**Designing a Nanobody Interface Against a Rhizobium Phosphopantetheine-Binding Protein**

The target is a phosphopantetheine-binding protein from Rhizobium, and the binder is a nanobody; both are numbered sequentially along the chains shown.

Target: PEGEAYARRSYEAPQGEVEQALAAIWTELLGLEQVSRHDHFFELGGHSLLAMRLLSRLKDEIVFSIELSTIFKNPTLSDLARELIIIFLSKNINQRKTPSVDLVSEE

Starting binder: EVQLVESGGGLVQAGGSLRLSCVASGIIISKYYMAWYRQPPGNERDWVATIALDLTNYADSVKGRFTVSRDNAKNTLYLQMNSLEPEDTATYYCWDKKRDIWGQGTLVTVSS

A model of the two together, with the target as the first chain:
């Protein structure tokens, strides 16, 4: 059989900017050259500490605040990206409003 | 330091179009969660549109008429406003979520 082709699932590159941003973070955290959109965070060597670091990176770099459980429930790159998109679309109705102009000042 | 400056507001007739700009300095906006808000005269500031990465979302009142975008080369966030209505009259602000920083606003007046 063909060596690499036989031993691996077919590679499919991250699709869209959310998957690409996740892939950049995953490769750094996991010490990999690249990740497929079908790859599973925990099968690639991820664990709870790295998942916590993934949360921190998402908050700092992309300003996505999610629960740790979201990563465990959606462990493939594409599934996590889809969940981030759903969260993004559902959270905009609670956007911060300006301070009232009738109050003294808001620090 | 991070600074946001809006421009492009003005007086326009109903049915017209305007493009607002928000020039950012001190940050690179290509990834960041940013939004447009507007404050109609005598009212609270309301959400208009949000952009993060390649994702965009809009208030129901502006869907199909407004488009948020950004130009990474110019580090500028845009709001293209088409089919303007008098109810769109407001001061428009851009917002950077990470640092909770607002611009000073640009006034849009839509006349009948």
């Amino acid at each position: 059989p063909e060596g690499e082709a036989y031993a691996r699932r077919s590679y499919e590159a991250p699709q869209g900017e959310v998957e690409q941003a996740l892939a950049a973070i995953w490769t750094e955290l996991l010490g990999l050259e690249q990740v497929s959109r079908h790859d599973h965070f925990f099968e690639l060597g991820g664990h709870s500490l790295l998942a916590m670091r993934l949360l921190s990176r998402l908050k700092d770099e992309i300003v996505f605040s999610i629960e740790l459980s979201t990563i465990f429930k959606n462990p493939t790159l594409s599934d996590l990206a889809r969940e981030l998109i759903i969260i993004f679309l559902s959270k905009n109705i609670n956007q911060r409003k300006t301070p009232s102009v009738d109050l003294v000042s808001e620090e | 330091e991070v600074q946001l400056v809006e421009s492009g507001g003005g007086l326009v007739q109903a049915g017209g179009s305007l493009r607002l700009s928000c020039v950012a300095s001190g940050i690179i906006i290509s990834k960041y969660y940013m939004a447009w808000y507007r404050q109609p005269p005598g009212n609270e500031r309301d959400w208009v549109a949000t952009i993060a990465l390649d994702l965009t979302n809009y208030a129901d009142s502006v869907k199909g008429r407004f488009t948020v975008s950004r130009d990474n080369a110019k580090n500028t966030l845009y709001l293209q406003m088409n089919s303007l209505e008098p109810e769109d009259t407001a001061t428009y602000y851009c917002w950077d979520k990470k640092r909770d920083i607002w611009g000073q606003g640009t006034l849009v007046t839509v006349s009948s």

The structures and the binding outcomes described here are all computed, and no laboratory measurement of affinity stands behind them.

Let's talk about I28T+Y32R, two substitutions in CDR1 of the starting design. I28 had no steady contact with the target, while Y32 rested against the target's E61. The pair was predicted to help binding, and it was carried forward. Neither T28 nor R32 held a steady contact in the new model, although the neighboring Y33 of the binder gained packing against the target's F64. An arginine near the acidic D60 and E61 of the target may help through charge, but the two substitutions were not separated, so the credit cannot be assigned.

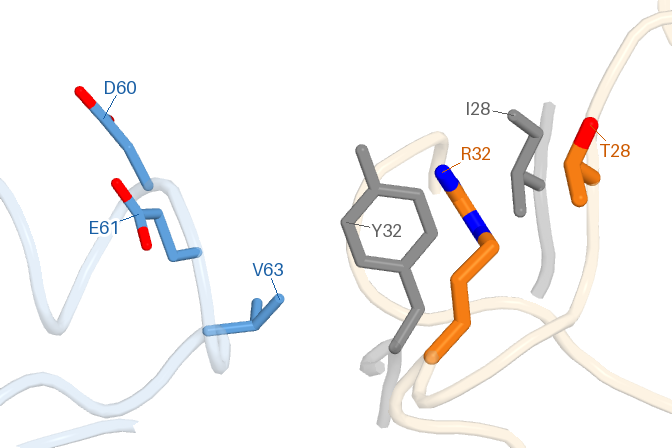
Close-up of I28T and Y32R, with the old side chains in gray, the new ones in orange and the target's D60, E61 and V63 in blue. Dashes in these pictures mark polar contacts in a single prediction; the description keeps to bonds found in a majority of the models.

The next design carried S30I+N57D. S30, in CDR1, had no steady contact. N57, in CDR2, packed against the target's F88 and L89, and its side chain hydrogen-bonded to the backbone of L89. Given S30I+N57D, the variant was expected to fall short of the best design so far, which therefore stayed in place. D57 still lay against F88 and L89, but its hydrogen bond to L89 was gone, and the binder's L53 no longer touched the target's E17. Y37 of the binder gained a hydrogen bond to the backbone of the target's Q95. The lost bond at position 57 is a plausible cause, though S30I came along with it.

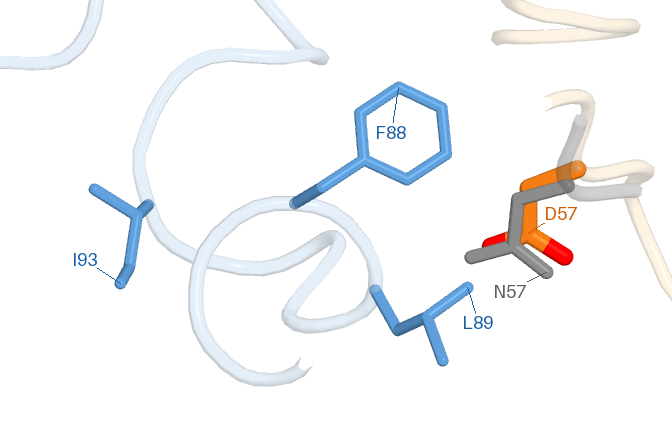
Close-up of N57D beside the target's F88, L89 and I93.

S30I appeared again in the following design, now as S30I+R99L. R99 lies in CDR3 and, like S30, made no steady contact with the target. Carrying S30I+R99L, the binder was modelled to form a stronger interaction with the target than the best design so far, and it took over that place. Neither I30 nor L99 touched the target steadily, so the contacts do not explain the gain. The change does replace a charged side chain with a greasy one at position 99, but whether that mattered, or S30I did, remains open.

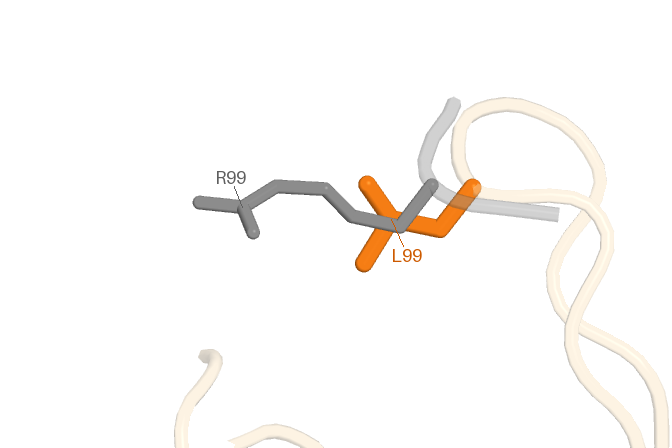
Close-up of R99L, where no target residue is close enough to be drawn.

The next design combined D54V in CDR2 with K98F in CDR3. D54 was heavily engaged with the target's E17: its backbone and its side chain each formed a hydrogen bond with the E17 backbone, and it packed against that residue, although the two acidic side chains sat close together. K98 hydrogen-bonded through its side chain to the backbone of the target's D60 and packed on V63. Note re D54V+K98F: the pair was predicted to weaken affinity for the target severely, and it was dropped. The model gave no trustworthy placement of the variant, so its new contacts cannot be read. Valine and phenylalanine cannot replace the hydrogen bonds made by the original side chains, which may account for the loss, but the share of each is unknown.

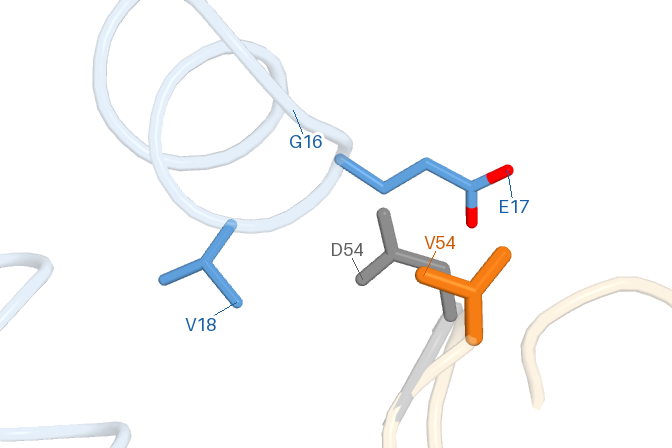
Close-up of D54V, laid onto the earlier design's pose, near the target's G16, E17 and V18.

N57D was then tested alone. The asparagine it replaced was still packed against the target's F88 and L89 and hydrogen-bonded to the L89 backbone. In the N57D variant, recognition of the target was predicted to be much poorer than in the best design so far, which was kept. D57 touched F88, L89 and N92 and formed a new hydrogen bond with N92, while the binder's L53 gained contact with the target's A21. These additions evidently did not compensate in the prediction. The likely reason is that the aspartate, which adds a negative charge, did not keep the asparagine's bond to the L89 backbone.

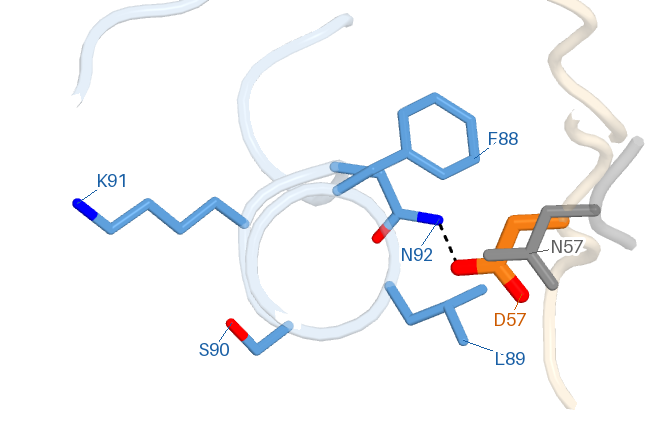
Close-up of N57D with the target's F88, L89, S90, K91 and N92.

Let's talk about Y33I+Y58E. The tyrosine at position 33, in CDR1, packed against the target's V63, F64 and F88; Y58, in CDR2, had no steady contact. Together the substitutions were predicted to hurt binding badly, and the best design so far was unchanged. No reliable pose emerged from which to read new contacts. Isoleucine is greasy but lacks tyrosine's aromatic ring and hydroxyl, which may matter beside two phenylalanines. Y58E also introduced a negative charge, so the damage cannot be pinned on position 33 alone.

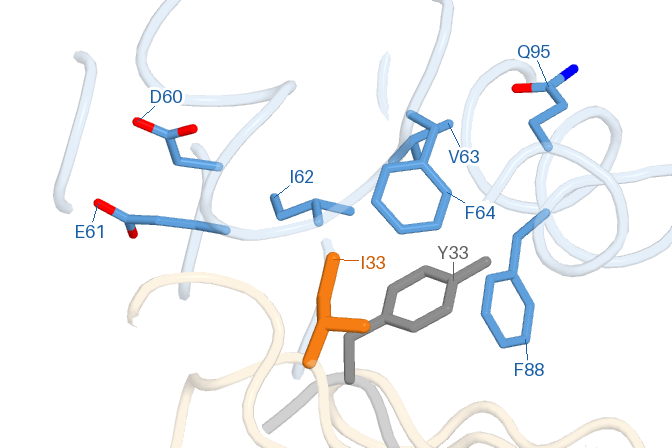
Close-up of Y33I near the target's D60, E61, I62, V63, F64, F88 and Q95.

The next design had one substitution, L55S. L55, in CDR2, sat against the target's V18, I85 and F88, a wholly hydrophobic set of neighbors. Given L55S, the variant was expected to fall far short of the best design so far in binding the target, and it was not carried forward. Its position on the target could not be modelled with confidence. Because this was a single change, the inference is fairly direct: a small, polar serine offers much less greasy surface than leucine to a hydrophobic patch.

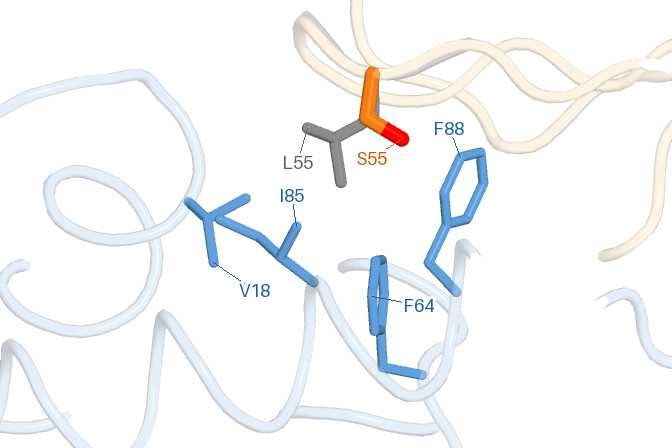
Close-up of L55S, laid onto the earlier design's pose, with the target's V18, F64, I85 and F88.

Another design paired N57D with L99A. N57 had its usual packing on the target's F88 and L89 and its hydrogen bond to the L89 backbone, whereas L99, in CDR3, had no steady contact. Carrying N57D+L99A, the binder was predicted to form a far weaker interaction with the target than the best design so far, which stayed as it was. The whole binder shifted in the model. D57 only grazed F88, L89 and N92, Y33 lost F64, and K98 lost its hydrogen bond to the backbone of the target's D60; W47 gained contact with R96. The result agrees with N57D alone, but any separate effect of L99A is hidden.

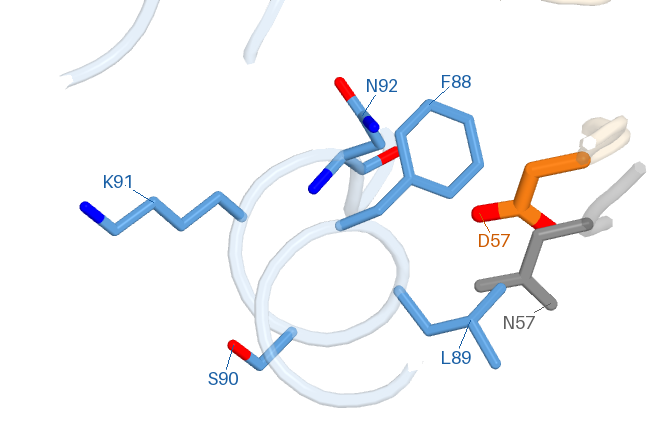
Close-up of N57D, from the design that also carried L99A, with the target's F88, L89, S90, K91 and N92.

T56I+Y58D changed two further CDR2 positions. T56 made only slight contact with the target's F88 and L89, and Y58 had none that was steady. Note re T56I+Y58D: the pair was predicted to leave affinity for the target about as it was, so the best design so far was retained. I56 made the same slight contact as the threonine, and D58 remained without a steady partner. Side chains at the margin of an interface can often change with little consequence, which is the simplest reading here, although two opposing small effects cannot be excluded.

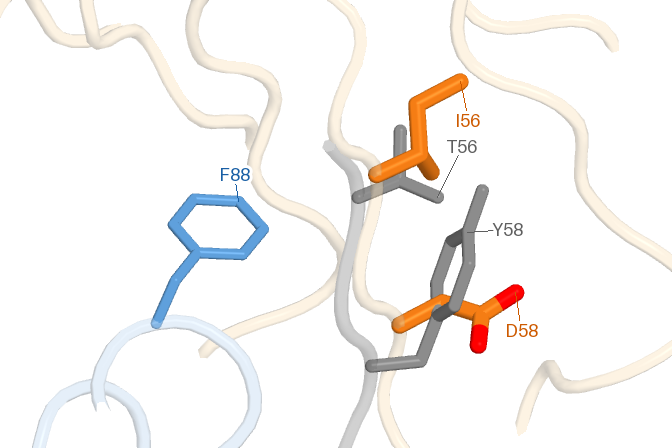
Close-up of T56I and Y58D near the target's F88.

The next design, D54T+L55R, altered neighboring CDR2 residues. D54 held the target's E17 through its backbone and side-chain hydrogen bonds, despite the nearby like charge, and L55 packed on V18, I85 and F88. In the D54T+L55R variant, recognition of the target was predicted to be far poorer than in the best design so far, which was kept. The model did not settle on a dependable pose. A charged arginine is poorly suited to the hydrophobic surroundings of L55, so that substitution may well have contributed, but D54T was never tested apart from it.

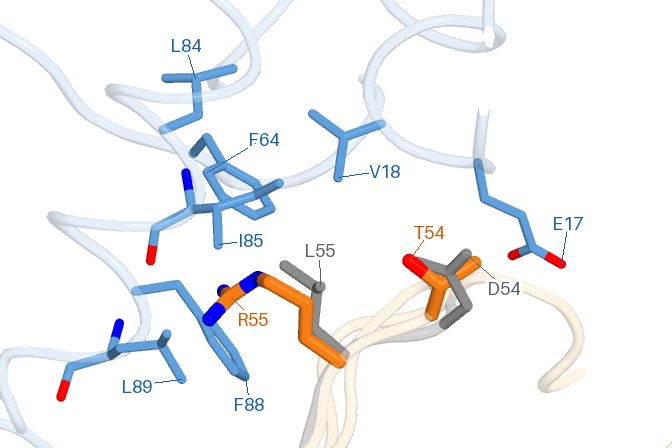
Close-up of D54T and L55R, laid onto the earlier design's pose, with the target's E17, V18, F64, L84, I85, F88 and L89.

Let's talk about A52F. A52, in CDR2, was a small side chain packed against the target's F88. The substitution was predicted to hurt binding, and the best design so far stood. Yet F52 touched more of the target than alanine had, reaching I62 and F64 as well as F88. Extra hydrophobic contact was therefore not enough. The bulk of phenylalanine may have been costly to fit at this position, though the contacts themselves do not show such a cost.

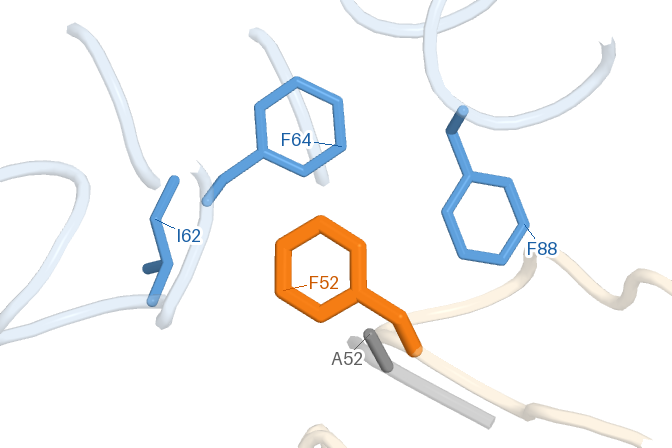
Close-up of A52F with the target's I62, F64 and F88.

K31R exchanged one positively charged CDR1 residue for another. In the starting design K31 had formed a salt bridge with the target's E61, but in the best design so far it made only slight contact with E17. Given K31R, the variant was expected to roughly equal the best design so far in binding the target, and it was not adopted. R31 brushed E17 much as the lysine had, while Y33 lost its packing on F64. Keeping the positive charge at a lightly used position probably explains why so little changed.

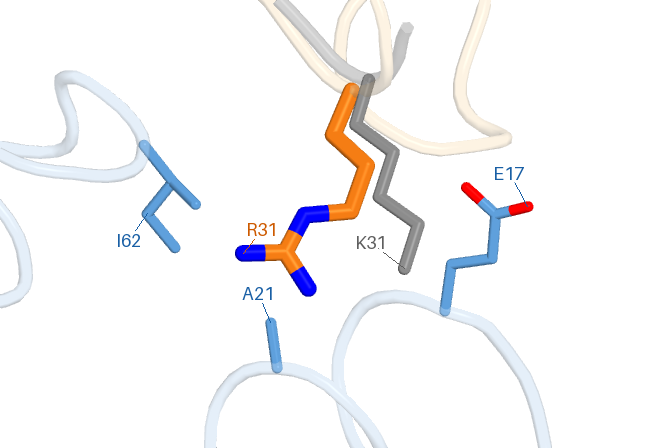
Close-up of K31R near the target's E17, A21 and I62.

D54K was tested by itself. D54 still formed its backbone and side-chain hydrogen bonds with the backbone of the target's E17, with its negative charge close to that of the glutamate. Carrying D54K, the binder was predicted to form a stronger interaction with the target than the best design so far, and it became the new reference. K54 gave up those hydrogen bonds but packed on E17 and formed a salt bridge with it. Y33 gained a backbone-to-backbone hydrogen bond with the target's D60 and, like A52, packing on I62. There were losses too: L53 left E17, K97 left V63, and K98 lost its bond to the D60 backbone. Replacing a like charge with an opposite one is the likely source of the gain.

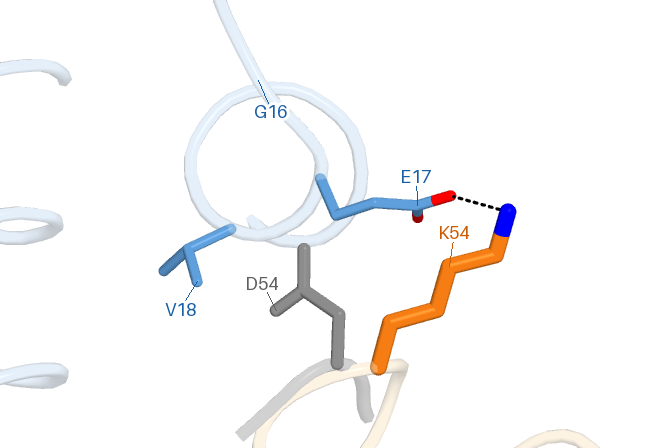
Close-up of D54K beside the target's G16, E17 and V18.

The next design carried Y33L+A52L. Y33 now packed on the target's E61, I62, V63, F64 and F88 and shared a backbone hydrogen bond with D60, while A52 packed on I62 and F88. Note re Y33L+A52L: the pair was predicted to weaken affinity for the target greatly, and it was set aside. No pose was certain enough to give new contacts. Leucine removes the aromatic ring at position 33 and adds bulk at position 52; either could be harmful, and the design does not distinguish them.

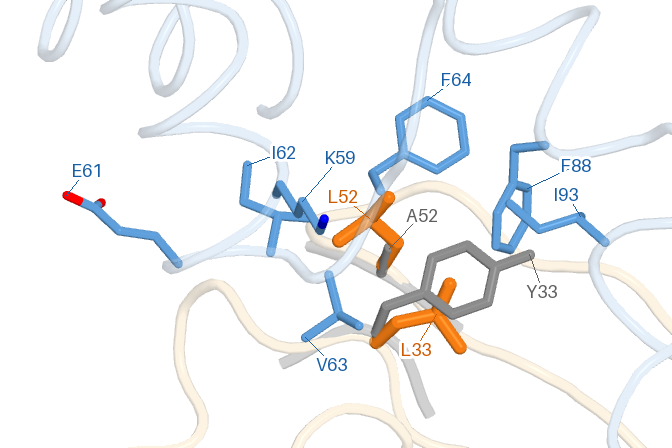
Close-up of Y33L and A52L with the target's K59, E61, I62, V63, F64, F88 and I93.

Y33F+L55F placed phenylalanine at two central positions. Y33 had the broad contacts just described, and L55 was packed on the target's V18, I85 and F88. In the Y33F+L55F variant, recognition of the target was predicted to be far poorer than in the best design so far, which remained in place. Again the modelled placement was too uncertain to interpret. Y33F keeps the ring but loses the hydroxyl, and L55F is hydrophobic but larger than leucine. Either change, or both, might be responsible.

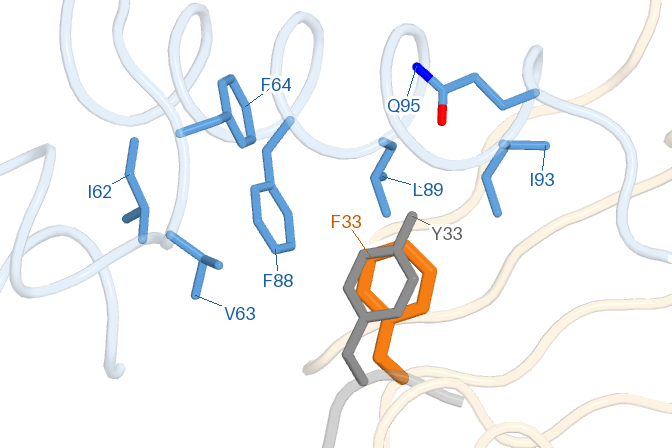
Close-up of Y33F near the target's I62, V63, F64, F88, L89, I93 and Q95.

Let's talk about Y33P+N57D. The tyrosine combined its packing with the backbone hydrogen bond to the target's D60, and N57 packed on F88 and L89 while bonding to the L89 backbone. The pair was predicted to hurt binding severely, and the best design so far was kept. The variant's new contacts could not be established. Proline lacks both the aromatic ring and the backbone N–H of other residues, so it may have disturbed this part of CDR1. N57D had already been predicted harmful alone, however, and could account for much of the loss.

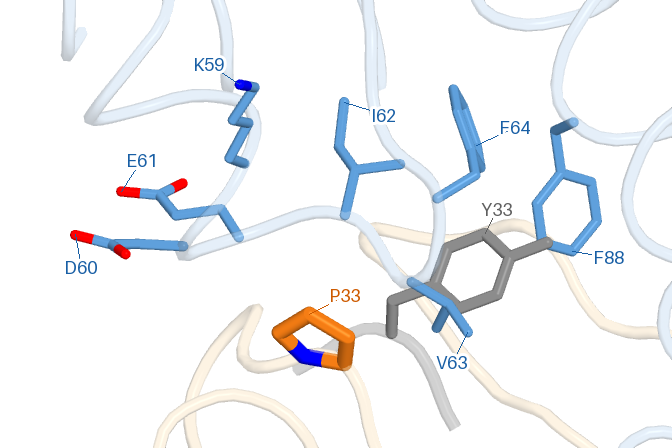
Close-up of Y33P with the target's K59, D60, E61, I62, V63, F64 and F88.

Y33I+N57E changed the same two positions, whose contacts were as before. Given Y33I+N57E, the variant was expected to fall far short of the best design so far in binding the target, and it was not carried forward. Here, too, the model offered no secure pose. Isoleucine removes the aromatic ring, and glutamate brings a negative charge in place of a neutral amide. Both changes are plausible causes, but neither was isolated.

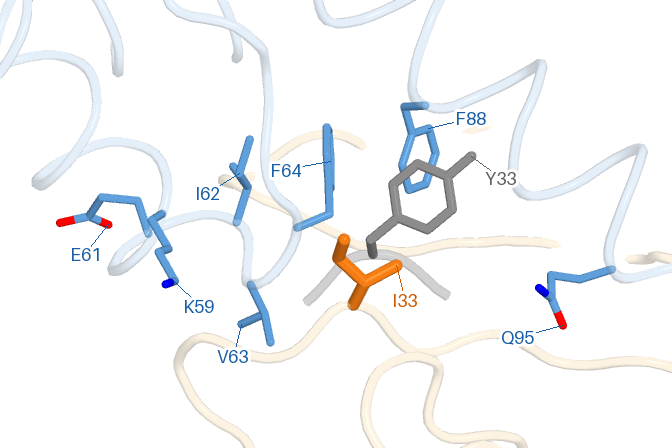
Close-up of Y33I with the target's K59, E61, I62, V63, F64, F88 and Q95.

The overall best was the design that introduced D54K, which combined I28T, S30I, Y32R, D54K and R99L. It was predicted to bind far better than the starting design.

Final binder: EVQLVESGGGLVQAGGSLRLSCVASGITIIKRYMAWYRQPPGNERDWVATIALKLTNYADSVKGRFTVSRDNAKNTLYLQMNSLEPEDTATYYCWDKKLDIWGQGTLVTVSS

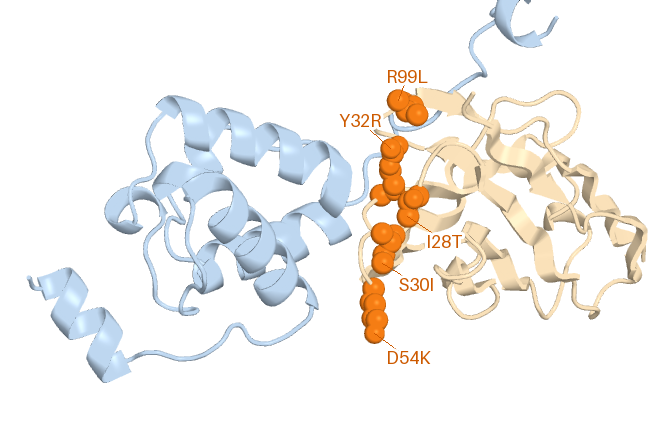
The whole final complex, with the target in pale blue, the binder in pale orange and the side chains that differ from the start as orange spheres.

For this target, the predictions favor a binder that joins a hydrophobic center to a few well-placed polar contacts. Position 55 carries much of that center: leucine suits the target's V18, I85 and F88, and serine alone was predicted to be very damaging. Arginine and phenylalanine also appeared only in poor designs, but always with another change. L53 adds greasy contact with V18, A21 and I62. Position 52 seems best kept small, since phenylalanine was predicted to be worse despite touching more of the target; leucine was tried only together with Y33L.

Tyrosine appears valuable at position 33, where it meets E61, I62, V63, F64 and F88. Every design that replaced it was predicted to be far worse, yet each carried a second substitution, so this lesson is strong but not isolated. At position 57, the predictions favor a neutral asparagine that can bond to the L89 backbone, and they warn against aspartate. Glutamate remains less certain because it was tested only with Y33I.

Position 54 calls for a positive charge facing the target's E17, as lysine provides. Elsewhere in the final model, the binder's D46 and D60 pair with the target's R96 and K91, so matching opposite charges is a sensible aim across this surface. K31, T56 and Y58 appear more tolerant, within the few changes tried. The gains that came with I28T+Y32R and S30I+R99L are worth keeping as sets, since their individual contributions are unknown.